A nanobody approaching neighbouring helices faces a chemical problem: their surface mixes hydrocarbon, exposed backbone and charged groups, and any polar group it covers needs a partner to replace water. The helices here belong to an RNA 2',3'-cyclic phosphodiesterase from Kiritimatiellales, possibly just one domain of it. All structures and effects described come from computer prediction of the interface, not from measurement.

Target sequence: METIRAFIAVDIGDELRAHLDGLQRRLKKVHADVRWVKPPDMHLTLAFLGALPVEQITPLQVLLDGGLQQIGPFELTAAGTGYYGRRGQPRTIWAGVEDCPPLKALQQRIAELLEAGGIEFDRKPFSPHLTLGRVKGRNHTESLLGKLEKYKAVELGRARITTVELIQSLLKPHGVEYGVLHRVALCTGNA

Starting nanobody: QVQLVESGGGVVQAGGSLRLSCAASGSISGAILLAWYRQAPGNVRRLVAAIIVKTNKANYEDSVRGRFTISRDNAENTVSLQMNSLKPEDTAIYYCNVVLLNESKDKIENSWGQGTQVTVSS

Predicted starting complex, target first:
Amino acid sequence: METIRAFIAVDIGDELRAHLDGLQRRLKKVHADVRWVKPPDMHLTLAFLGALPVEQITPLQVLLDGGLQQIGPFELTAAGTGYYGRRGQPRTIWAGVEDCPPLKALQQRIAELLEAGGIEFDRKPFSPHLTLGRVKGRNHTESLLGKLEKYKAVELGRARITTVELIQSLLKPHGVEYGVLHRVALCTGNA
Amino acid sequence: QVQLVESGGGVVQAGGSLRLSCAASGSISGAILLAWYRQAPGNVRRLVAAIIVKTNKANYEDSVRGRFTISRDNAENTVSLQMNSLKPEDTAIYYCNVVLLNESKDKIENSWGQGTQVTVSS
């Protein structure tokens, strides 16, 4: 069975990416062993699909086109920094997202559409975040954690969310490359 | 949930035609997606054709494009699939699917029929 690696995300736009790039530059001064996410590759993921059978691509595109047409644009605020991993042993460095009921509603609709289409996805509770980097070693980890603590309650930028994307990840010798397979524009103004 | 009943399946010679019909127990005017899927022996269920209701745009699997036509009739609460120039590889159980937005509950309701067999002999 032929598959692709895929996920569904919102486009956070260039303005928020620029603010997060600025944050990354400040964090890089710690010189910790982090592979930092390039700003164009920053995603706010709504659903991880993993190995998506190629025969499910078109049905998924159609479900997204039909099921998202009545959802309008909204704003979200990125705020706070944190990490995933064991205490003191971070693996993933992220920017948080302030409570955003429209974002939660969008994610729930996508999960319902995936269920309706019989499409497998990661069913962990939705915890919106923007990955800034992935920790690859132990150098300067305490300094990194100290810097993250300084930003844990800081507003990092805002975005107007207008587009949902179906994204393929491609494993390459030099890292992961991303291709957008499908875009759904959120409706303007009428809801 | 809307209950769906397919009809129109059967045995037909290659090159022939069949028309599948799907009757809904309630109104489908609130649907967001109307579709036909098929499942051949030993395979997963695959999309054949769909209508995105708001735009009335139809989408087709490549192997059926130009041979199959999906349509709907809101007055009759039906979804149909006209199948022309049938081939042995079209042999499958065909399923009607309706995806409905229940606006009062703000919730997606997904309905499937029980399926109708189409067999195309060479």

Numbering is sequential along each chain, not by an antibody scheme. Substitutions are always made in the binder's parent sequence, the best so far. The first parent has no reliably predicted binding position.

## Design 1

What happens with two aromatic rings, L33W in CDR1 and L101Y in CDR3?

Result: Predicted affinity decreases. Neither this design nor its parent is placed reliably on the target, so contacts cannot explain the drop.

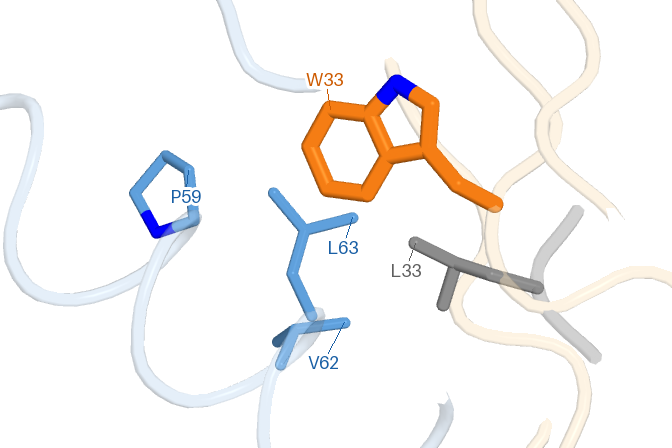
L33W near target P59, V62 and L63, with the old side chain gray, the new one orange and target residues blue. In every panel, a dashed line is a polar contact in that particular model; only those that persist from model to model count as bonds in the text.

## Design 2

How does CDR3 respond to the smaller side chains of V99A and I108V?

Result: The design underperforms in silico. Both substitutions remove nonpolar surface, but the placement is too uncertain to say what that surface touches.

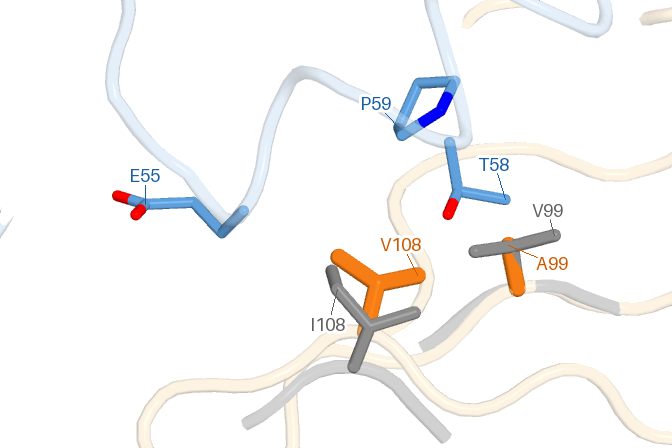
I108V and V99A with target E55, T58 and P59, the old binder overlaid on the new pose.

## Design 3

What do I32L and L33K, an isomer swap and a new positive charge, do in CDR1?

Result: The predicted effect is negative. With the binding geometry still unresolved, neither substitution can be singled out.

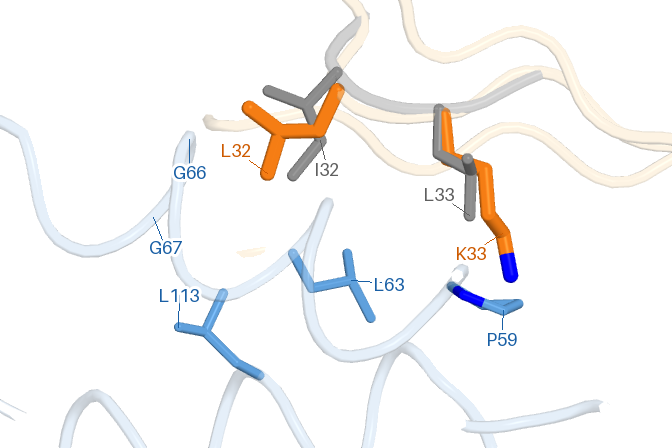
I32L and L33K with target L63, G66 and G67, the old binder overlaid on the new pose.

## Design 4

What follows from removing two CDR3 acids through E103P and D106Q?

Result: Predicted affinity is essentially unchanged. The loop loses negative charge and gains a rigid proline, yet no definite interface emerges, and the parent stays.

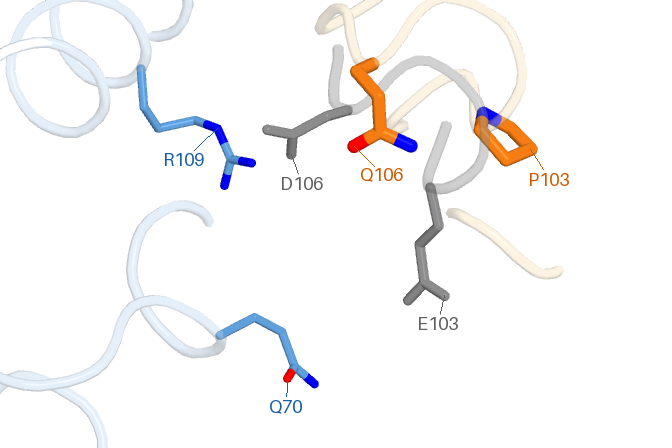
D106Q and E103P with target Q70 and R109.

## Design 5

How do D106E and I108H fare in CDR3?

Result: They underperform the parent in silico. One lengthens an acid and the other replaces hydrocarbon with a polar ring, but no trustworthy contacts show which matters.

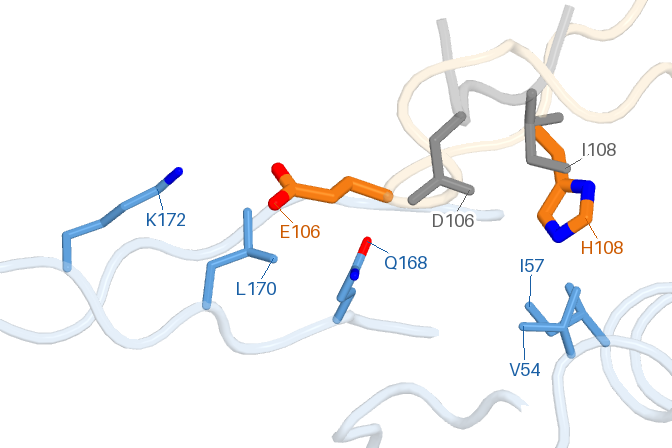
I108H and D106E with target V54, I57 and L170, the old binder overlaid on the new pose.

## Design 6

What does V99E do alone in CDR3?

Result: Predicted affinity falls. A carboxylate is costly to remove from water, which may be the reason, though the uncertain placement cannot confirm it.

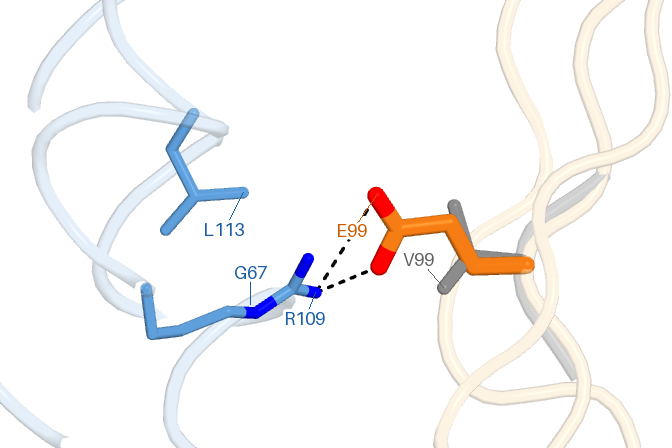
V99E with target G67, R109 and L113, the old binder overlaid on the new pose.

## Design 7

What if two side chains change only their branching, with I32L in CDR1 and L101I in CDR3?

Result: The predicted effect is negative. There are no dependable contacts to interpret, and the starting sequence remains the parent.

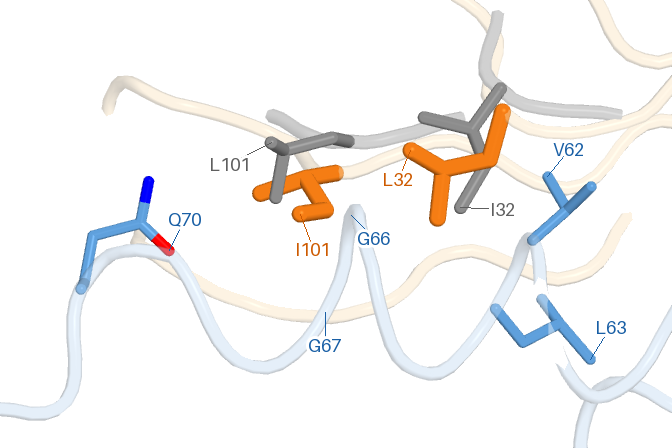
I32L and L101I with target G66, G67 and Q70, the old binder overlaid on the new pose.

## Design 8

What comes of exchanging charged residues for neutral polar ones, K54S in CDR2 and D106N in CDR3?

Result: Predicted affinity increases, and both substitutions enter the parent sequence. A well-defined complex now appears, in which binder S54 rests against target Q69 and binder N106 hydrogen-bonds to target R109. Neutral groups may be easier to accommodate at the interface, but the credit belongs to the pair.

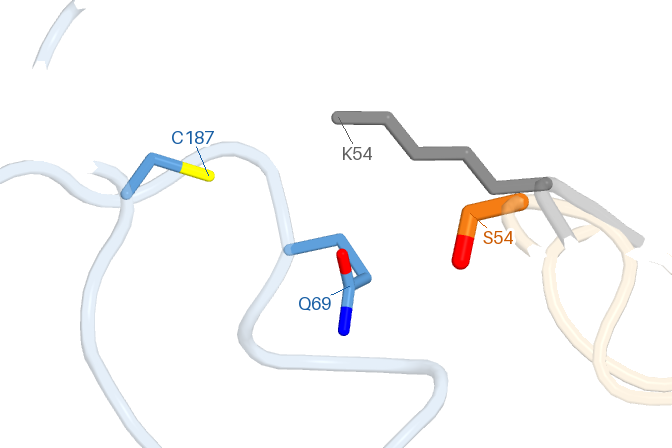
K54S with target Q69 and C187.

## Design 9

How does the new parent take I32L alone?

Result: Predicted affinity decreases sharply. Binder I32 lies against target G66, whereas the leucine version loses its defined placement. Glycine leaves the helix backbone exposed, and isoleucine's branch close to its own backbone may fit that shallow surface better.

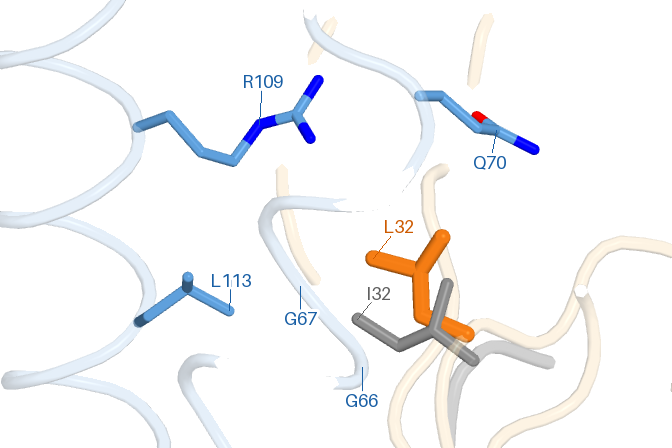
I32L with target G66, G67 and Q70.

## Design 10

What is the effect of N59D in CDR2 together with I108W in CDR3?

Result: The design underperforms badly in silico, and its position becomes uncertain. In the parent, N59 touches target V62, while I108 contacts target R109, E112 and L113 and hydrogen-bonds through its backbone to E112. Either a charge beside valine or an oversized ring could be responsible.

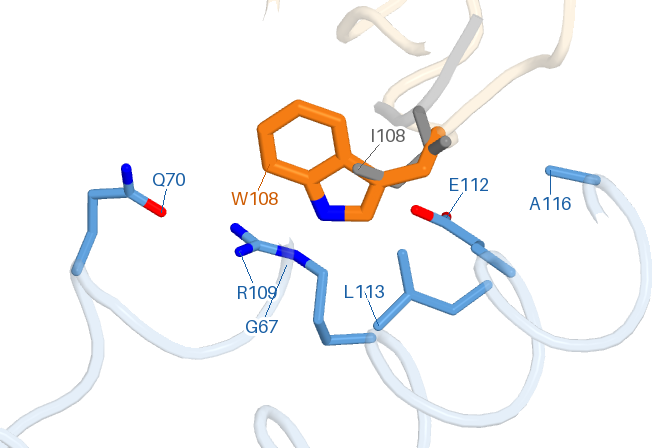
I108W with target R109, E112 and L113, the variant overlaid on the earlier pose.

## Design 11

What about I32G, which removes a side chain, with L101R, which adds a charge?

Result: The predicted effect is strongly negative. Binder I32 and L101 contact target G66 and Q70 respectively, and without them no reliable complex is found. Glycine probably leaves a gap, though the arginine may also contribute.

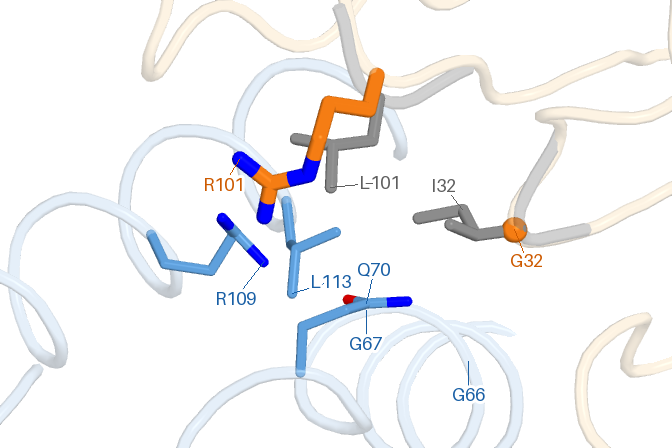
L101R and I32G with target G66, Q70 and R109, the variant overlaid on the earlier pose.

## Design 12

How does I32L behave alongside the shortening substitution I108V?

Result: Predicted affinity drops steeply. The parent's contacts, I32 with target G66 and I108 with target R109, E112 and L113, give way to an unresolved arrangement. I32L alone does similar damage, so valine's share is unknown.

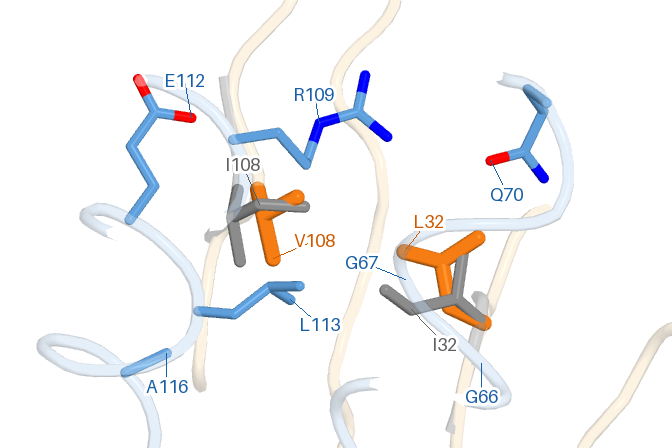
I108V and I32L with target G66, E112 and L113, the variant overlaid on the earlier pose.

## Design 13

What does a polar ring do in CDR3, introduced by L101H?

Result: The design far outperforms its parent in silico and replaces it. Binder L101 leans on target Q70, whereas H101 only grazes target R109. Elsewhere, binder V99 gains contact with target L63. Histidine's own contact hardly explains so large a gain; it may let the loop settle into better nonpolar packing.

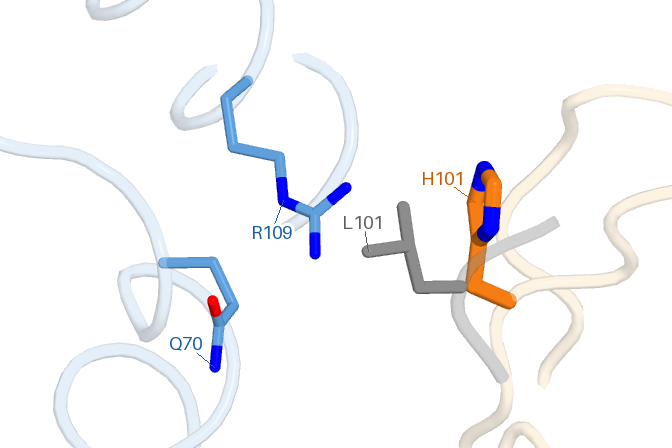
L101H with target Q70 and R109.

## Design 14

What happens when N59L is paired with I108P?

Result: The predicted effect is large and negative, leaving no dependable placement. In the parent, N59 meets target V62, and I108 spans target E112, L113 and A116. Proline shortens that reach and constrains the backbone, a plausible cause, although leucine is not tested separately.

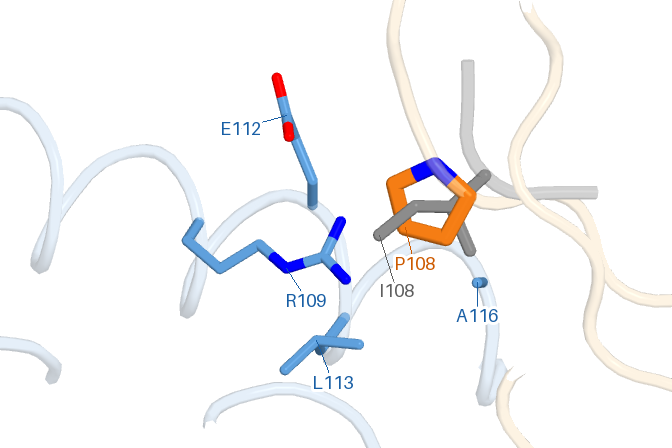
I108P with target R109, E112, L113 and A116.

## Design 15

How do two isoleucines fare, L33I in CDR1 and V99I in CDR3?

Result: Predicted affinity increases, and both are carried forward. Binder L33 touches target V62 and L63, while I33 keeps only V62; position 99 retains L63 with one more carbon. The pair may share this hydrophobic patch more snugly, but their effects are not separated.

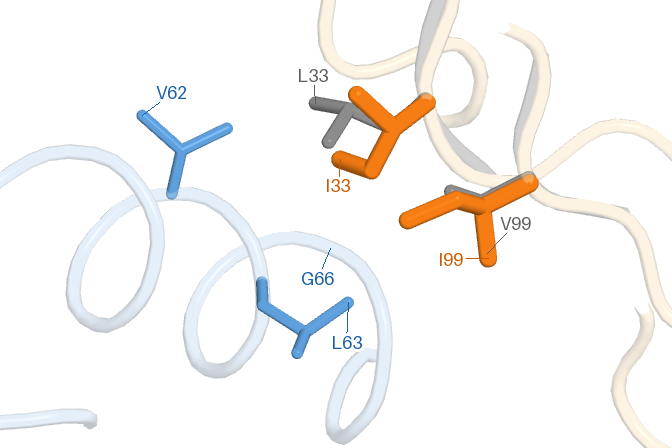
L33I and V99I with target V62, L63 and G66.

## Design 16

What if two isoleucines become leucines, through I32L and I108L?

Result: The design underperforms in silico. Unlike I32, which sits firmly on target G66, L32 only brushes G66 and G67. Binder L108 keeps target R109, E112 and L113 but loses A116.

Elsewhere, binder I33 reaches G66, and S54 and H101 form hydrogen bonds to target Q69 and R109, respectively. However, binder V44 leaves target E55, and I99 leaves L63. The new bonds apparently do not repay the lost packing.

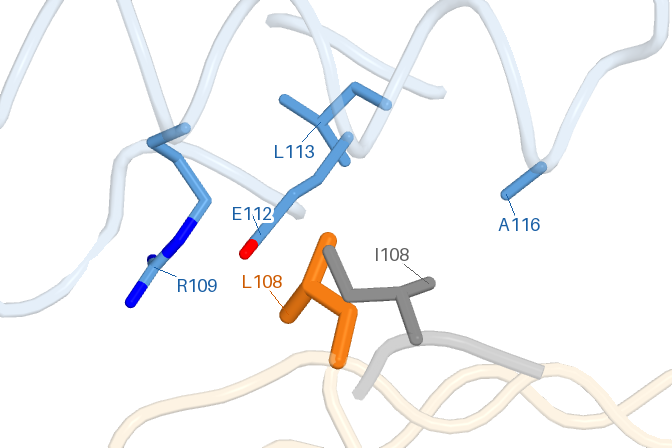
I108L with target R109, E112, L113 and A116.

## Design 17

What does a long, positive side chain do when I108R is made alone?

Result: Predicted affinity decreases greatly, and the binder shifts. Binder I108 covers target R109, E112, L113 and A116; R108 keeps R109 and L113 and hydrogen-bonds to the backbone of target G67. Its charge lies close to that of R109, so repulsion and lost packing probably outweigh the new bond.

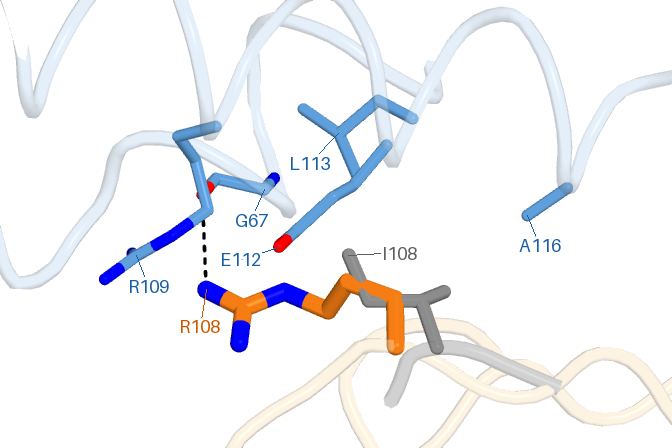
I108R with target G67, R109, E112, L113 and A116.

## Design 18

What follows from I33D in CDR1 combined with A50P in CDR2?

Result: The design underperforms severely in silico and can no longer be placed with confidence. In the parent, I33 presses against target V62 and A50 just reaches it. An acid beside this hydrocarbon, or backbone strain from proline, could explain the loss.

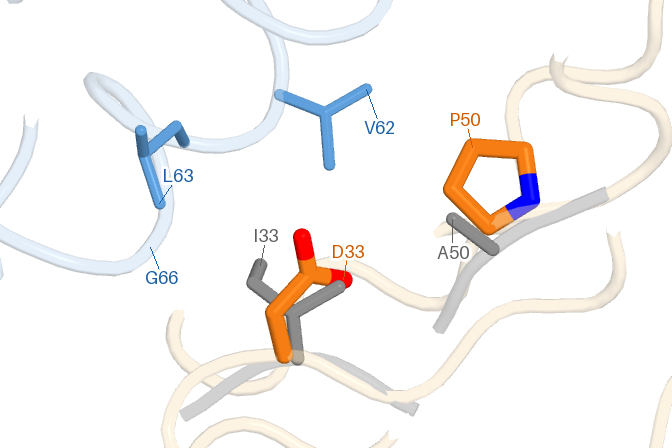
I33D and A50P with target V62, L63 and G66, the variant overlaid on the earlier pose.

## What the target wants

The best overall is design 15, carrying L33I, K54S, V99I, L101H and D106N. It far outperforms the starting nanobody in silico, and its interface is predicted with confidence.

Final sequence: QVQLVESGGGVVQAGGSLRLSCAASGSISGAIILAWYRQAPGNVRRLVAAIIVSTNKANYEDSVRGRFTISRDNAENTVSLQMNSLKPEDTAIYYCNVILHNESKNKIENSWGQGTQVTVSS

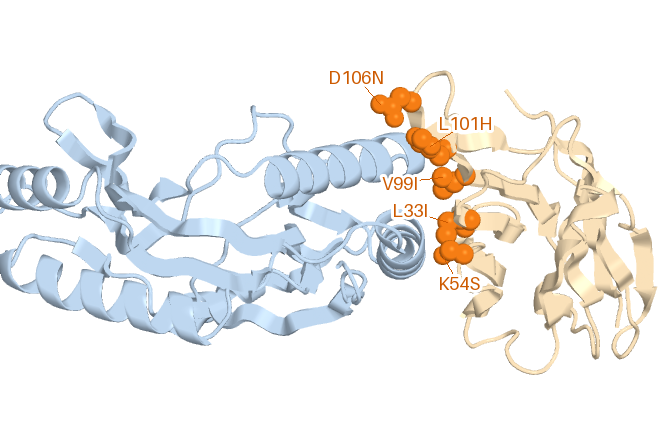
The whole final complex, with the target pale blue, the binder pale orange and side chains that differ from the start as orange spheres.

The predictions favor branched aliphatic side chains at the center: binder I32 on target G66, I33 on V62, I99 on L63, and I108 across R109, E112, L113 and A116. Binder I52 adds contact with target V62 and D65, while framework V44 meets target E55 and L47 meets T58 and P59; these three are never varied.

Around them, the predictions favor neutral polar residues: binder S54 against target Q69, N59 against V62, and N110 hydrogen-bonded to the backbone of A116. Histidine at binder position 101 gives the clearest single gain, probably indirectly, and N106 is supported only together with S54.

The predictions most clearly disfavor leucine at binder position 32, an acid at 99 and arginine at 108. Designs with a charge at 33, or a ring at 108, also fare poorly, though always with a second substitution. Here, close nonpolar fit appears to count for more than extra hydrogen bonds.